The surface we are covering belongs to a four helix bundle protein from Gemmatimonadota. It is made mostly of helices, with a little loop, and it mixes tyrosines and leucines with charged side chains. Against it lies a minibinder of 78 residues, which reaches the target mainly through its first two helices.

Here is the target: MGLRCLPMSSGLRDLRVWQEAVALAADVVRAVRPSIRRETKVVSDAIMTTALSVASHIADGFARPSAAEQRESYLAAKRALLRLESEMAVARQAELFPAGSFGDITARGGQVSRLLTGYLVYLDRQITERDGAGPSPTPSTPPNVTTRDSARVPA

And here is the starting binder: DEEESEEEEERRRRRNRKMMRVAETVADIEDPEKRFRILDLADIYLEGKDEDSLEEVLEIASDLSDEAKKEIKKILEE

Computed backbone of the complex, before any changes:
Amino acid sequence: MGLRCLPMSSGLRDLRVWQEAVALAADVVRAVRPSIRRETKVVSDAIMTTALSVASHIADGFARPSAAEQRESYLAAKRALLRLESEMAVARQAELFPAGSFGDITARGGQVSRLLTGYLVYLDRQITERDGAGPSPTPSTPPNVTTRDSARVPA
Amino acid sequence: DEEESEEEEERRRRRNRKMMRVAETVADIEDPEKRFRILDLADIYLEGKDEDSLEEVLEIASDLSDEAKKEIKKILEE
Repeated sequence: MGLRCLPMSSGLRDLRVWQEAVALAADVVRAVRPSIRRETKVVSDAIMTTALSVASHIADGFARPSAAEQRESYLAAKRALLRLESEMAVARQAELFPAGSFGDITARGGQVSRLLTGYLVYLDRQITERDGAGPSPTPSTPPNVTTRDSARVPA
Repeated sequence: DEEESEEEEERRRRRNRKMMRVAETVADIEDPEKRFRILDLADIYLEGKDEDSLEEVLEIASDLSDEAKKEIKKILEE
């Protein structure tokens, strides 16, 4: 197996989080581009640049083999999402774009963030177990309900 | 020692891809505790390949949706 002919971009295309991040950036460009004018340009450029960087950080994380390197890149993607939300909030309060321009974009950004968070929890556990930091934190089972249903069928 | 890094890196990348796809499959499930449990079991299975972990993750996924079960089984058995 000395040669793998799969380009990194083709494996990347199979990731839903990357697909959603690309769609997010495309939605942003479509929402912003018709209203670019002198008074909106600074915010328009910032919003588009930040949206593009979300997908870029995901692509970078995909290329990295170690859990720590992946974590660094996917956290950068999450930070870019927070920045995008901040920039869109500025645009909304300043009424720079038609009302509702970012509604679907906010929802898609939330979905990208949820996908990243789910995987980041896994990466954190991988890193913690490898570093021998002791037993993992308590499992996230705050209630003590054993759920008799897991005991299955009463004889 | 040092020759393990390249083959091990490729093995880790293949595993990372599978784990990320499992995480994406369960992302729509509202119960975060069940999402994390599925991820834990999938991780255990990919490490050790034991049938008990596979059966348990598929049982939990089946309780949530038949589509999630089918996708997770496909990913883990690739």

Every structure and outcome that follows is a model's prediction, plausible but never checked by measurement. Each mutant is compared with the baseline, meaning the best design so far, and every mutation is on the binder.

We begin with E24S. Glu24, in the first helix, rests against the target's Leu15, Arg16 and Leu115 and hydrogen bonds to the backbone of Arg16 and Val17. Predicted affinity falls. The model cannot place this mutant reliably, perhaps because serine is too short to reach the backbone groups that held the carboxylate.

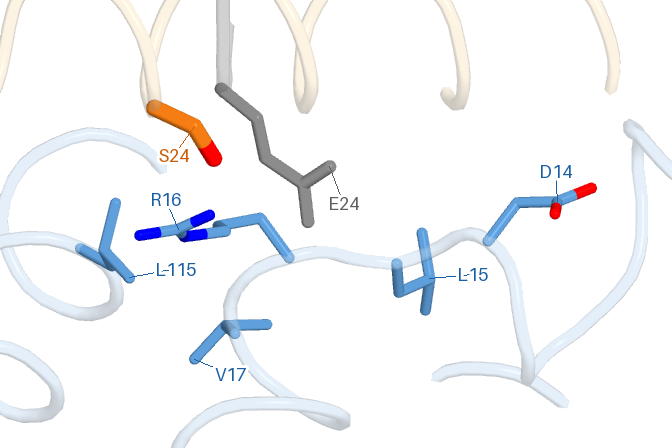
E24S beside the target's Leu15, Arg16, Val17 and Leu115, with the old side chain gray, the new one orange and target residues blue. Here and below, any dashes link polar atoms that lie close in one sampled model; a bond that most other predictions lack is treated as absent in the text.

D40E lengthens an acid in the second helix, where Asp40 forms a salt bridge with the target's Arg125. The change is predicted to be tolerated, with no real gain, so we leave it. The binder shifts, the bridge goes, and Glu40 lies near the target's Glu129, a charge of its own sign.

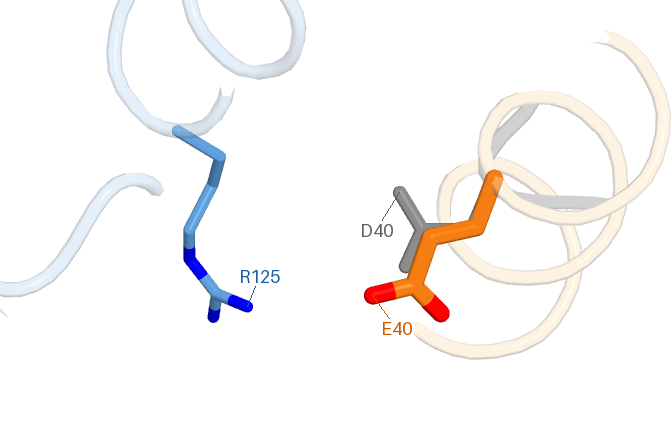
D40E near the target's Arg125, with the old binder laid onto the new pose.

E33V replaces a glutamate in the same helix that has no lasting contact with the target. This mutant is predicted to bind more weakly. No dependable pose emerges, and the contacts offer no explanation, although valine is generally a poorer helix former.

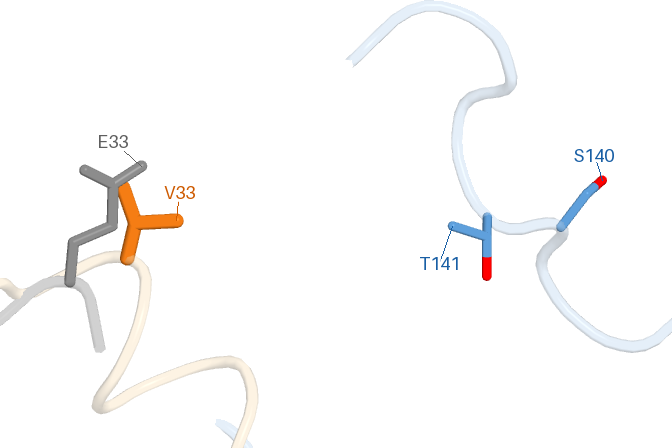
E33V with the target's Ser140 and Thr141.

Now take R13L, in the first helix, where Arg13 leans on the target's Pro65. Predicted affinity rises, and this becomes the baseline. Leu13 settles against the target's Met8, while the binder's Ala27 loses touch with Leu115. A compact hydrocarbon probably suits the greasy methionine better than a long, charged chain does.

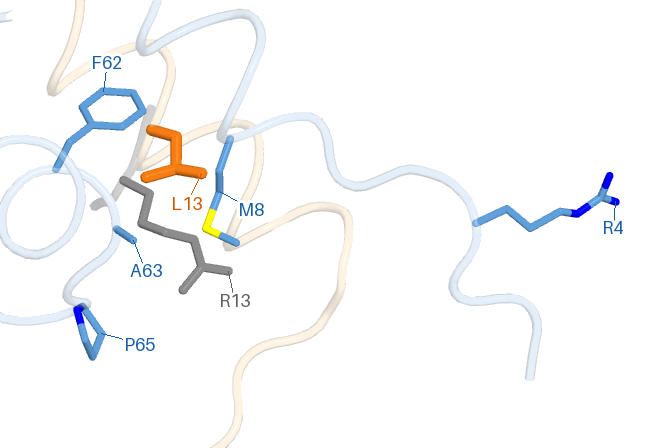
R13L among the target's Met8, Phe62, Ala63 and Pro65.

L13Y puts an aromatic ring in place of that leucine against Met8. It is predicted to diminish binding. Tyr13 still touches Met8, and it adds packing and a backbone hydrogen bond at the target's Ala63. So more contacts need not mean a better design; the rigid ring may simply fit less comfortably.

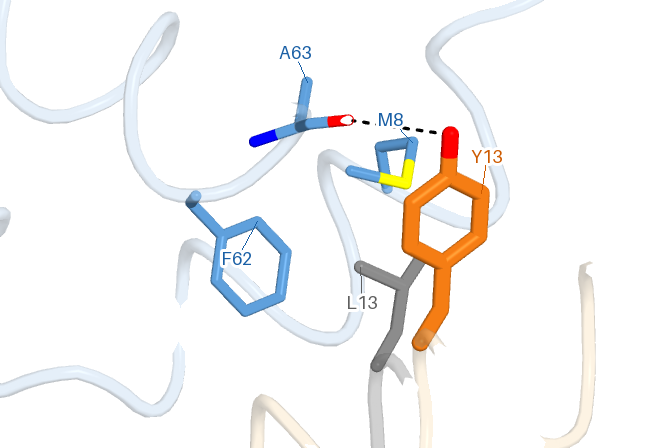
L13Y beside the target's Met8, Phe62 and Ala63.

L13W trades the same leucine, with its Met8 contact, for the largest side chain. Predicted affinity drops, and the model finds no convincing arrangement. Together with tyrosine, this suggests that the spot accommodates bulky rings poorly.

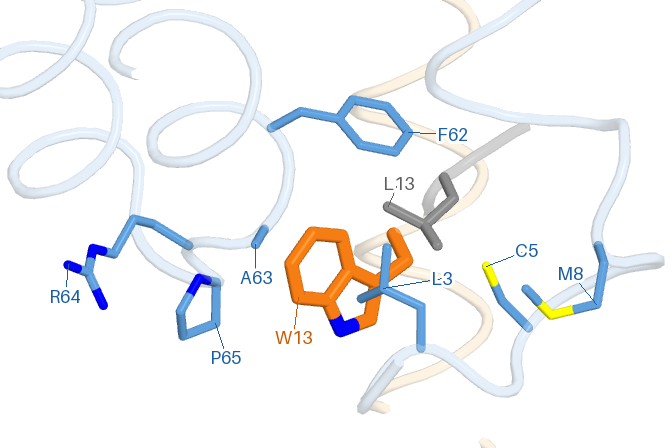
L13W with the target's Met8 and Phe62 through Pro65.

With E24N we return to the glutamate that grips the backbone of the target's Arg16 and Val17. The mutation is predicted to be damaging, and the binder's placement becomes uncertain. Asparagine can hydrogen bond, but it is shorter and neutral, so it likely cannot stand in for a carboxylate facing backbone NH groups.

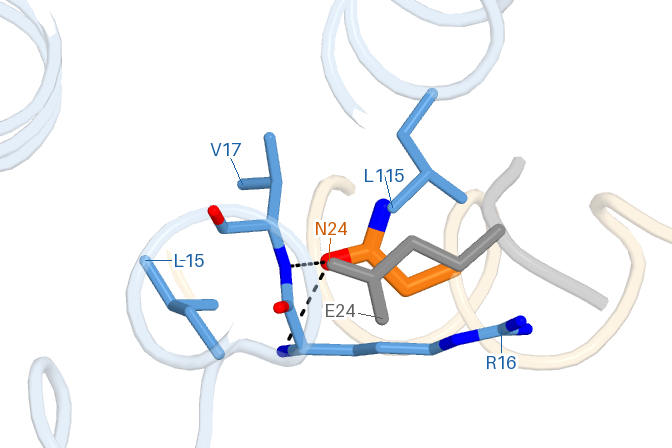
E24N beside the target's Leu15, Arg16, Val17 and Leu115.

M20R alters a methionine in the first helix that nestles among the target's Leu15, Tyr74 and Tyr119. Here predicted affinity falls steeply. There is no trustworthy pose to inspect, but the likely problem is the cost of burying a charge among largely nonpolar neighbours.

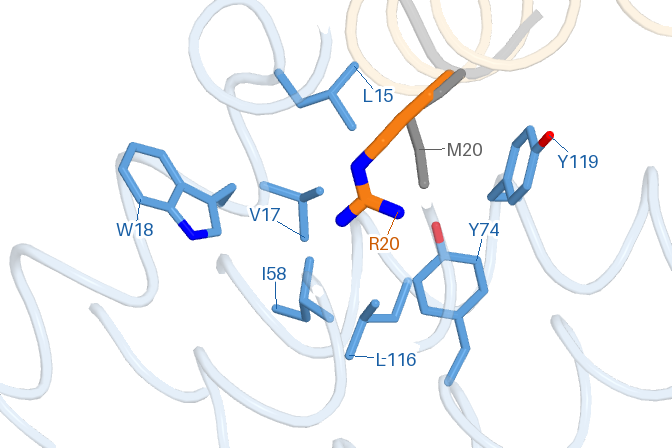
M20R, laid onto the earlier design's pose, among the target's Leu15, Val17, Tyr74 and Tyr119.

D40K reverses a charge. In the current baseline, Asp40 sits close to the target's Glu129, acid beside acid. The reversal is predicted to boost binding, and we carry it forward with Leu13. Lys40 makes a salt bridge with Glu129, plausibly turning repulsion into attraction, which glutamate could not do. Elsewhere, the binder's Arg12 gains a hydrogen bond to the backbone of Ala63, and its Asn16 meets Phe62.

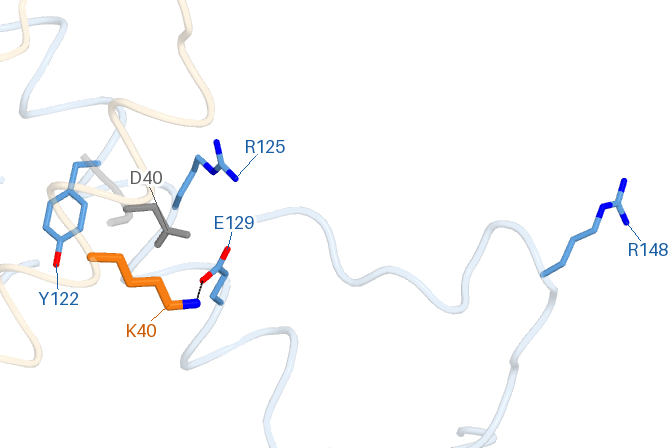
D40K with the target's Tyr122, Arg125 and Glu129.

E24I offers a hydrophobic replacement for Glu24, which both packs against the target's Leu15 and Leu115 and bonds to the nearby backbone. This mutant is predicted to bind far more weakly. Ile24 keeps the packing, and its own backbone bonds to Arg16, but the side-chain hydrogen bonds are gone. The binder moves, and its Leu13 and Asn16 leave Phe62. All three replacements remove the carboxylate, which points to that group as the anchor.

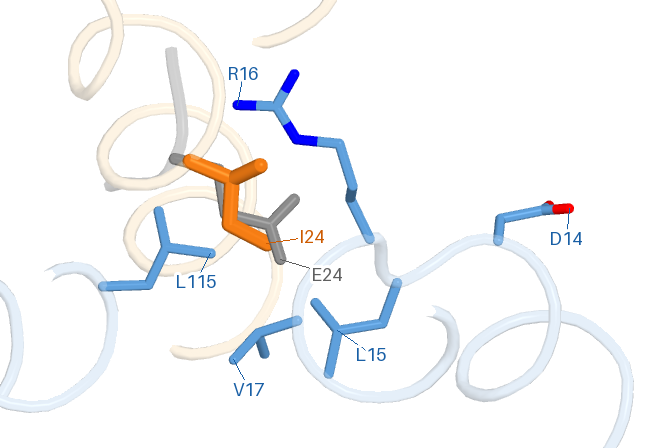
E24I beside the target's Leu15, Arg16, Val17 and Leu115.

E10D shortens Glu10, a first-helix residue with no regular partner on the target. Predicted affinity is essentially unchanged, and the baseline stays. Asp10 also stays clear of the target, so there seems little to gain or lose.

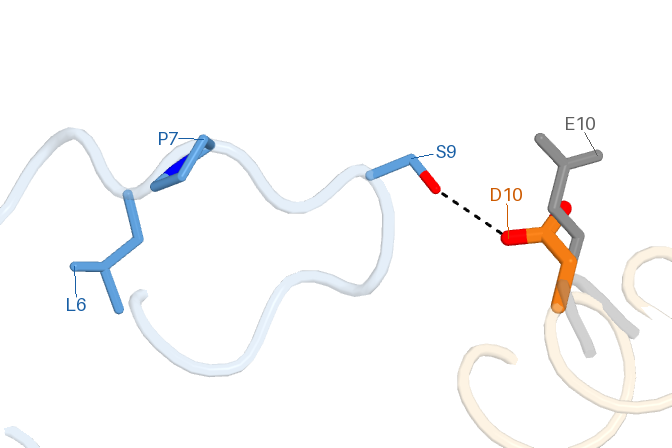
E10D near the target's Leu6, Pro7 and Ser9.

L13I swaps leucine for its isomer; in this baseline, Leu13 rests on the target's Phe62. The swap is predicted to diminish binding. Ile13 touches both Met8 and Phe62, but the binder shifts position. Isoleucine branches closer to the backbone, so shape may matter here as well as greasiness.

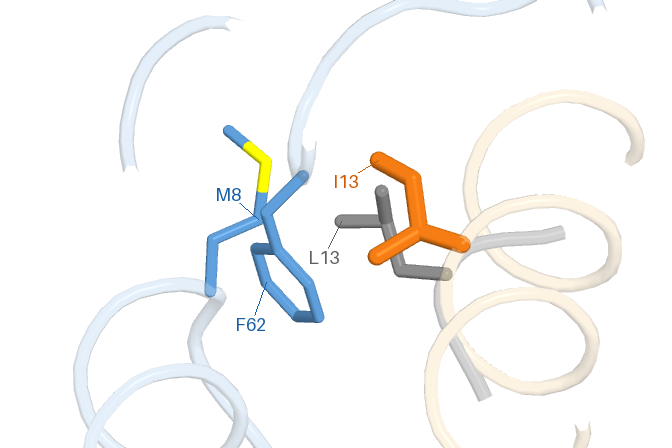
L13I with the target's Met8 and Phe62, the old binder laid onto the new pose.

E9D trims Glu9, which touched the target's Pro65 at the start but now has no steady contact. It is predicted to be tolerated, without improving on the baseline. Asp9 finds no partner either, as we might expect at the rim of an interface.

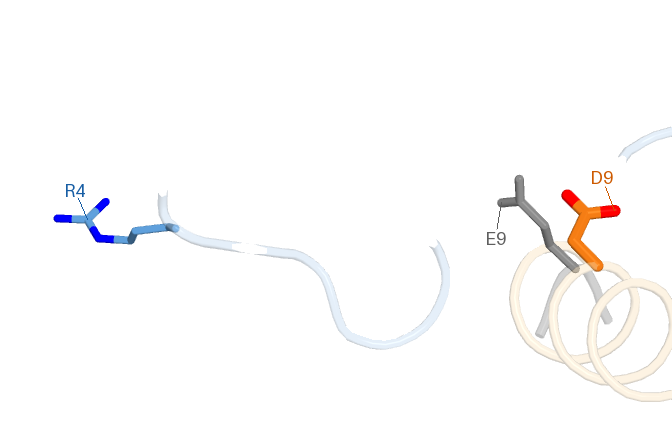
E9D near the target's Arg4.

M19Y changes a first-helix methionine that lies against the target's Tyr119 and Tyr122. This is predicted to be severely damaging. The model no longer settles on a pose. A flexible methionine can mould itself to aromatic rings, whereas another stiff ring probably crowds them.

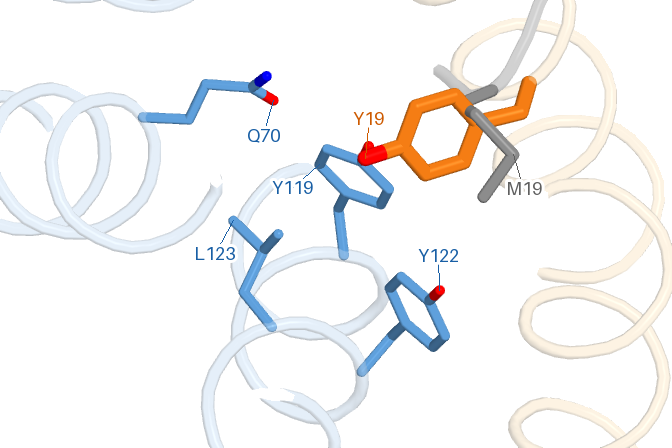
M19Y, laid onto the earlier design's pose, with the target's Gln70, Tyr119, Tyr122 and Leu123.

E10L takes Glu10, still without a stable target contact, and makes it hydrophobic. Predicted affinity declines. Leu10 gains no contact, yet the binder slides: its Arg12 loses the bond to Ala63, and its Leu13 and Asn16 come away from Phe62. Since aspartate was tolerated, the acid may help indirectly, though the contacts do not show how.

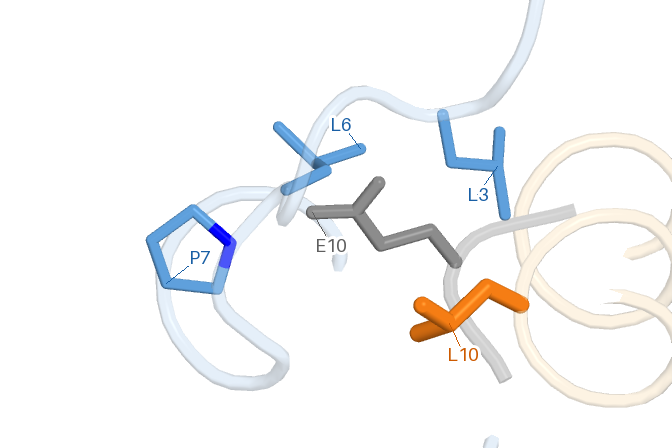
E10L near the target's Leu3, Leu6 and Pro7.

P32E sits near the start of the second helix, where Pro32 does not reliably touch the target. The mutation is predicted to be advantageous and joins the baseline. Glu32 lies against the target's Val121, and the binder's Lys40 now also packs against Tyr122 and hydrogen bonds to Gln126. The longer reach may help, or removing proline may let this helix seat itself better.

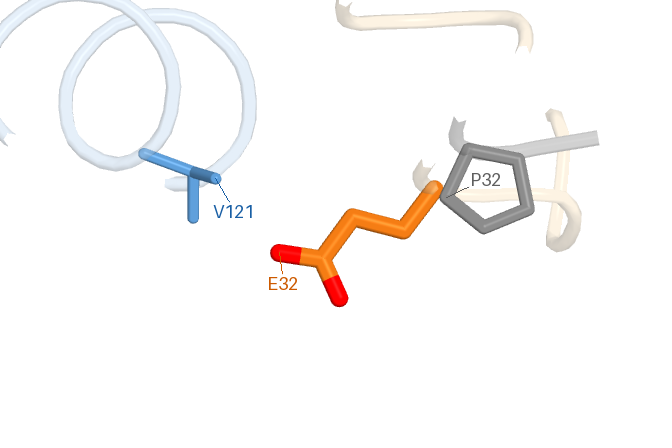
P32E beside the target's Val121.

R17S removes most of a large first-helix side chain. Arg17 touches the target's Gly11, Asp14 and Phe62, and forms a salt bridge with Asp14. The mutant is predicted to bind more tightly, so it becomes the baseline. Ser17 sits against Gly11 and hydrogen bonds to its backbone. The binder's Arg21 picks up Leu15, while its Ala27 and Lys40 lose their packing on Leu115 and Tyr122. A small polar residue opposite a glycine probably makes a snug fit, worth more than the salt bridge.

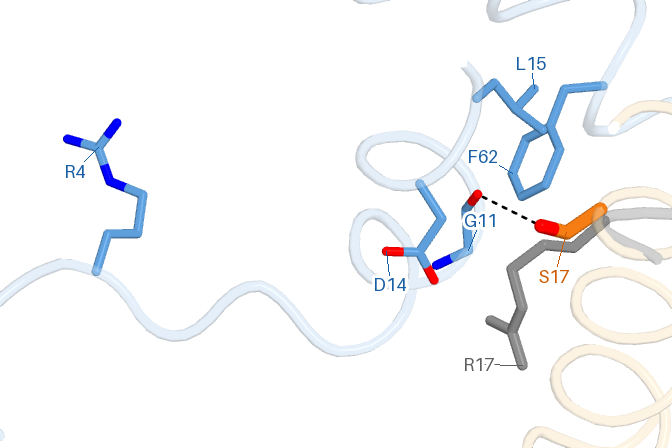
R17S among the target's Gly11, Asp14, Leu15 and Phe62.

E9K flips the charge of Glu9, which now just grazes the target's Met8. Predicted affinity holds about level, and we keep the glutamate. Lys9 makes no persistent contact, so this position appears indifferent to the sign of its charge.

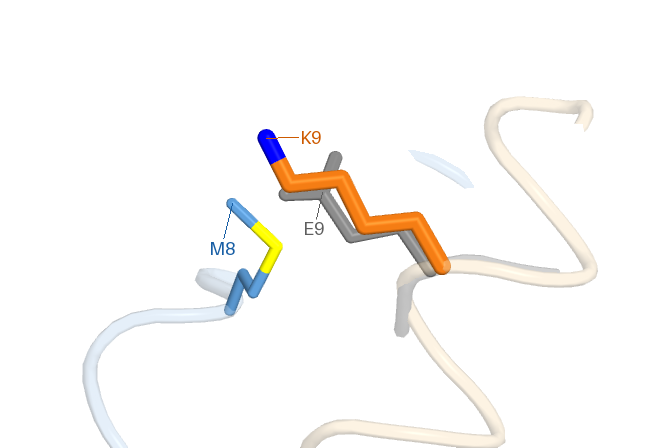
E9K near the target's Met8.

N16T replaces a first-helix asparagine that hydrogen bonds to the target's Gln70 and to the backbone of Phe62 and Arg64. It is predicted to be tolerated, with no clear advantage, so Asn16 stays. Thr16 gives up those bonds and packs against Phe62, while the binder's Arg12 bonds to the Arg64 backbone. The binder's Met20, Arg21 and Asp43 each lose some packing. The gains and losses may roughly cancel.

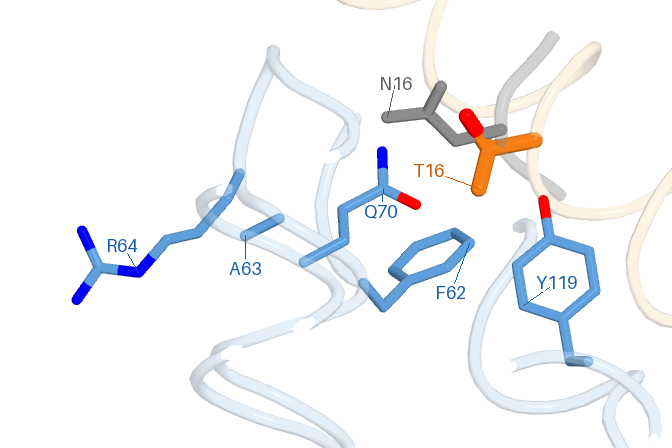
N16T with the target's Phe62, Ala63, Arg64, Gln70 and Tyr119.

The best design overall is therefore R13L+R17S+P32E+D40K. It is predicted to bind far more tightly than the starting binder, and the model is confident in its interface.

Its sequence is: DEEESEEEEERRLRRNSKMMRVAETVADIEDEEKRFRILKLADIYLEGKDEDSLEEVLEIASDLSDEAKKEIKKILEE

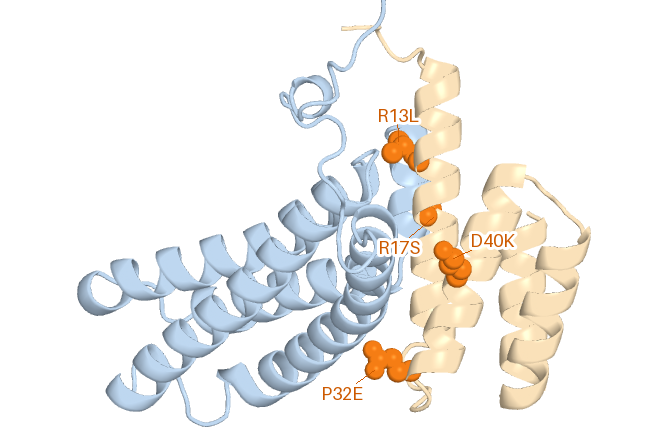
The final complex, with the target pale blue, the binder pale orange and the side chains that differ from the start as orange spheres.

So what does this target want? Along the binder's first helix, the predictions favor Glu24 bonding to the backbone of the target's Arg16 and Val17, together with flexible, nonpolar side chains: Met20 among Leu15, Val17, Tyr74 and Tyr119, and Met19 against Tyr119 and Tyr122. They favor leucine at 13, against Met8, Phe62 and Ala63, and a small polar serine at 17, facing Gly11. Position 16 accepts asparagine or threonine, and position 9 either charge.

Along the second helix, they favor glutamate over proline at 32, beside the target's Val121, and lysine at 40 to pair with Glu129. They also favor keeping Glu33, which bridges to Arg125 in the final model. The binder's Phe36, Leu39 and Asp43 cover Tyr122, though no mutant tests them.

The predictions argue against removing the carboxylate at 24, burying a charge at 20 or putting tyrosine at 19, and the largest losses come at those three positions. They also discourage large rings or isoleucine at 13, and hydrophobic replacements for the acids at 10 and 33, even where those acids seem to touch nothing.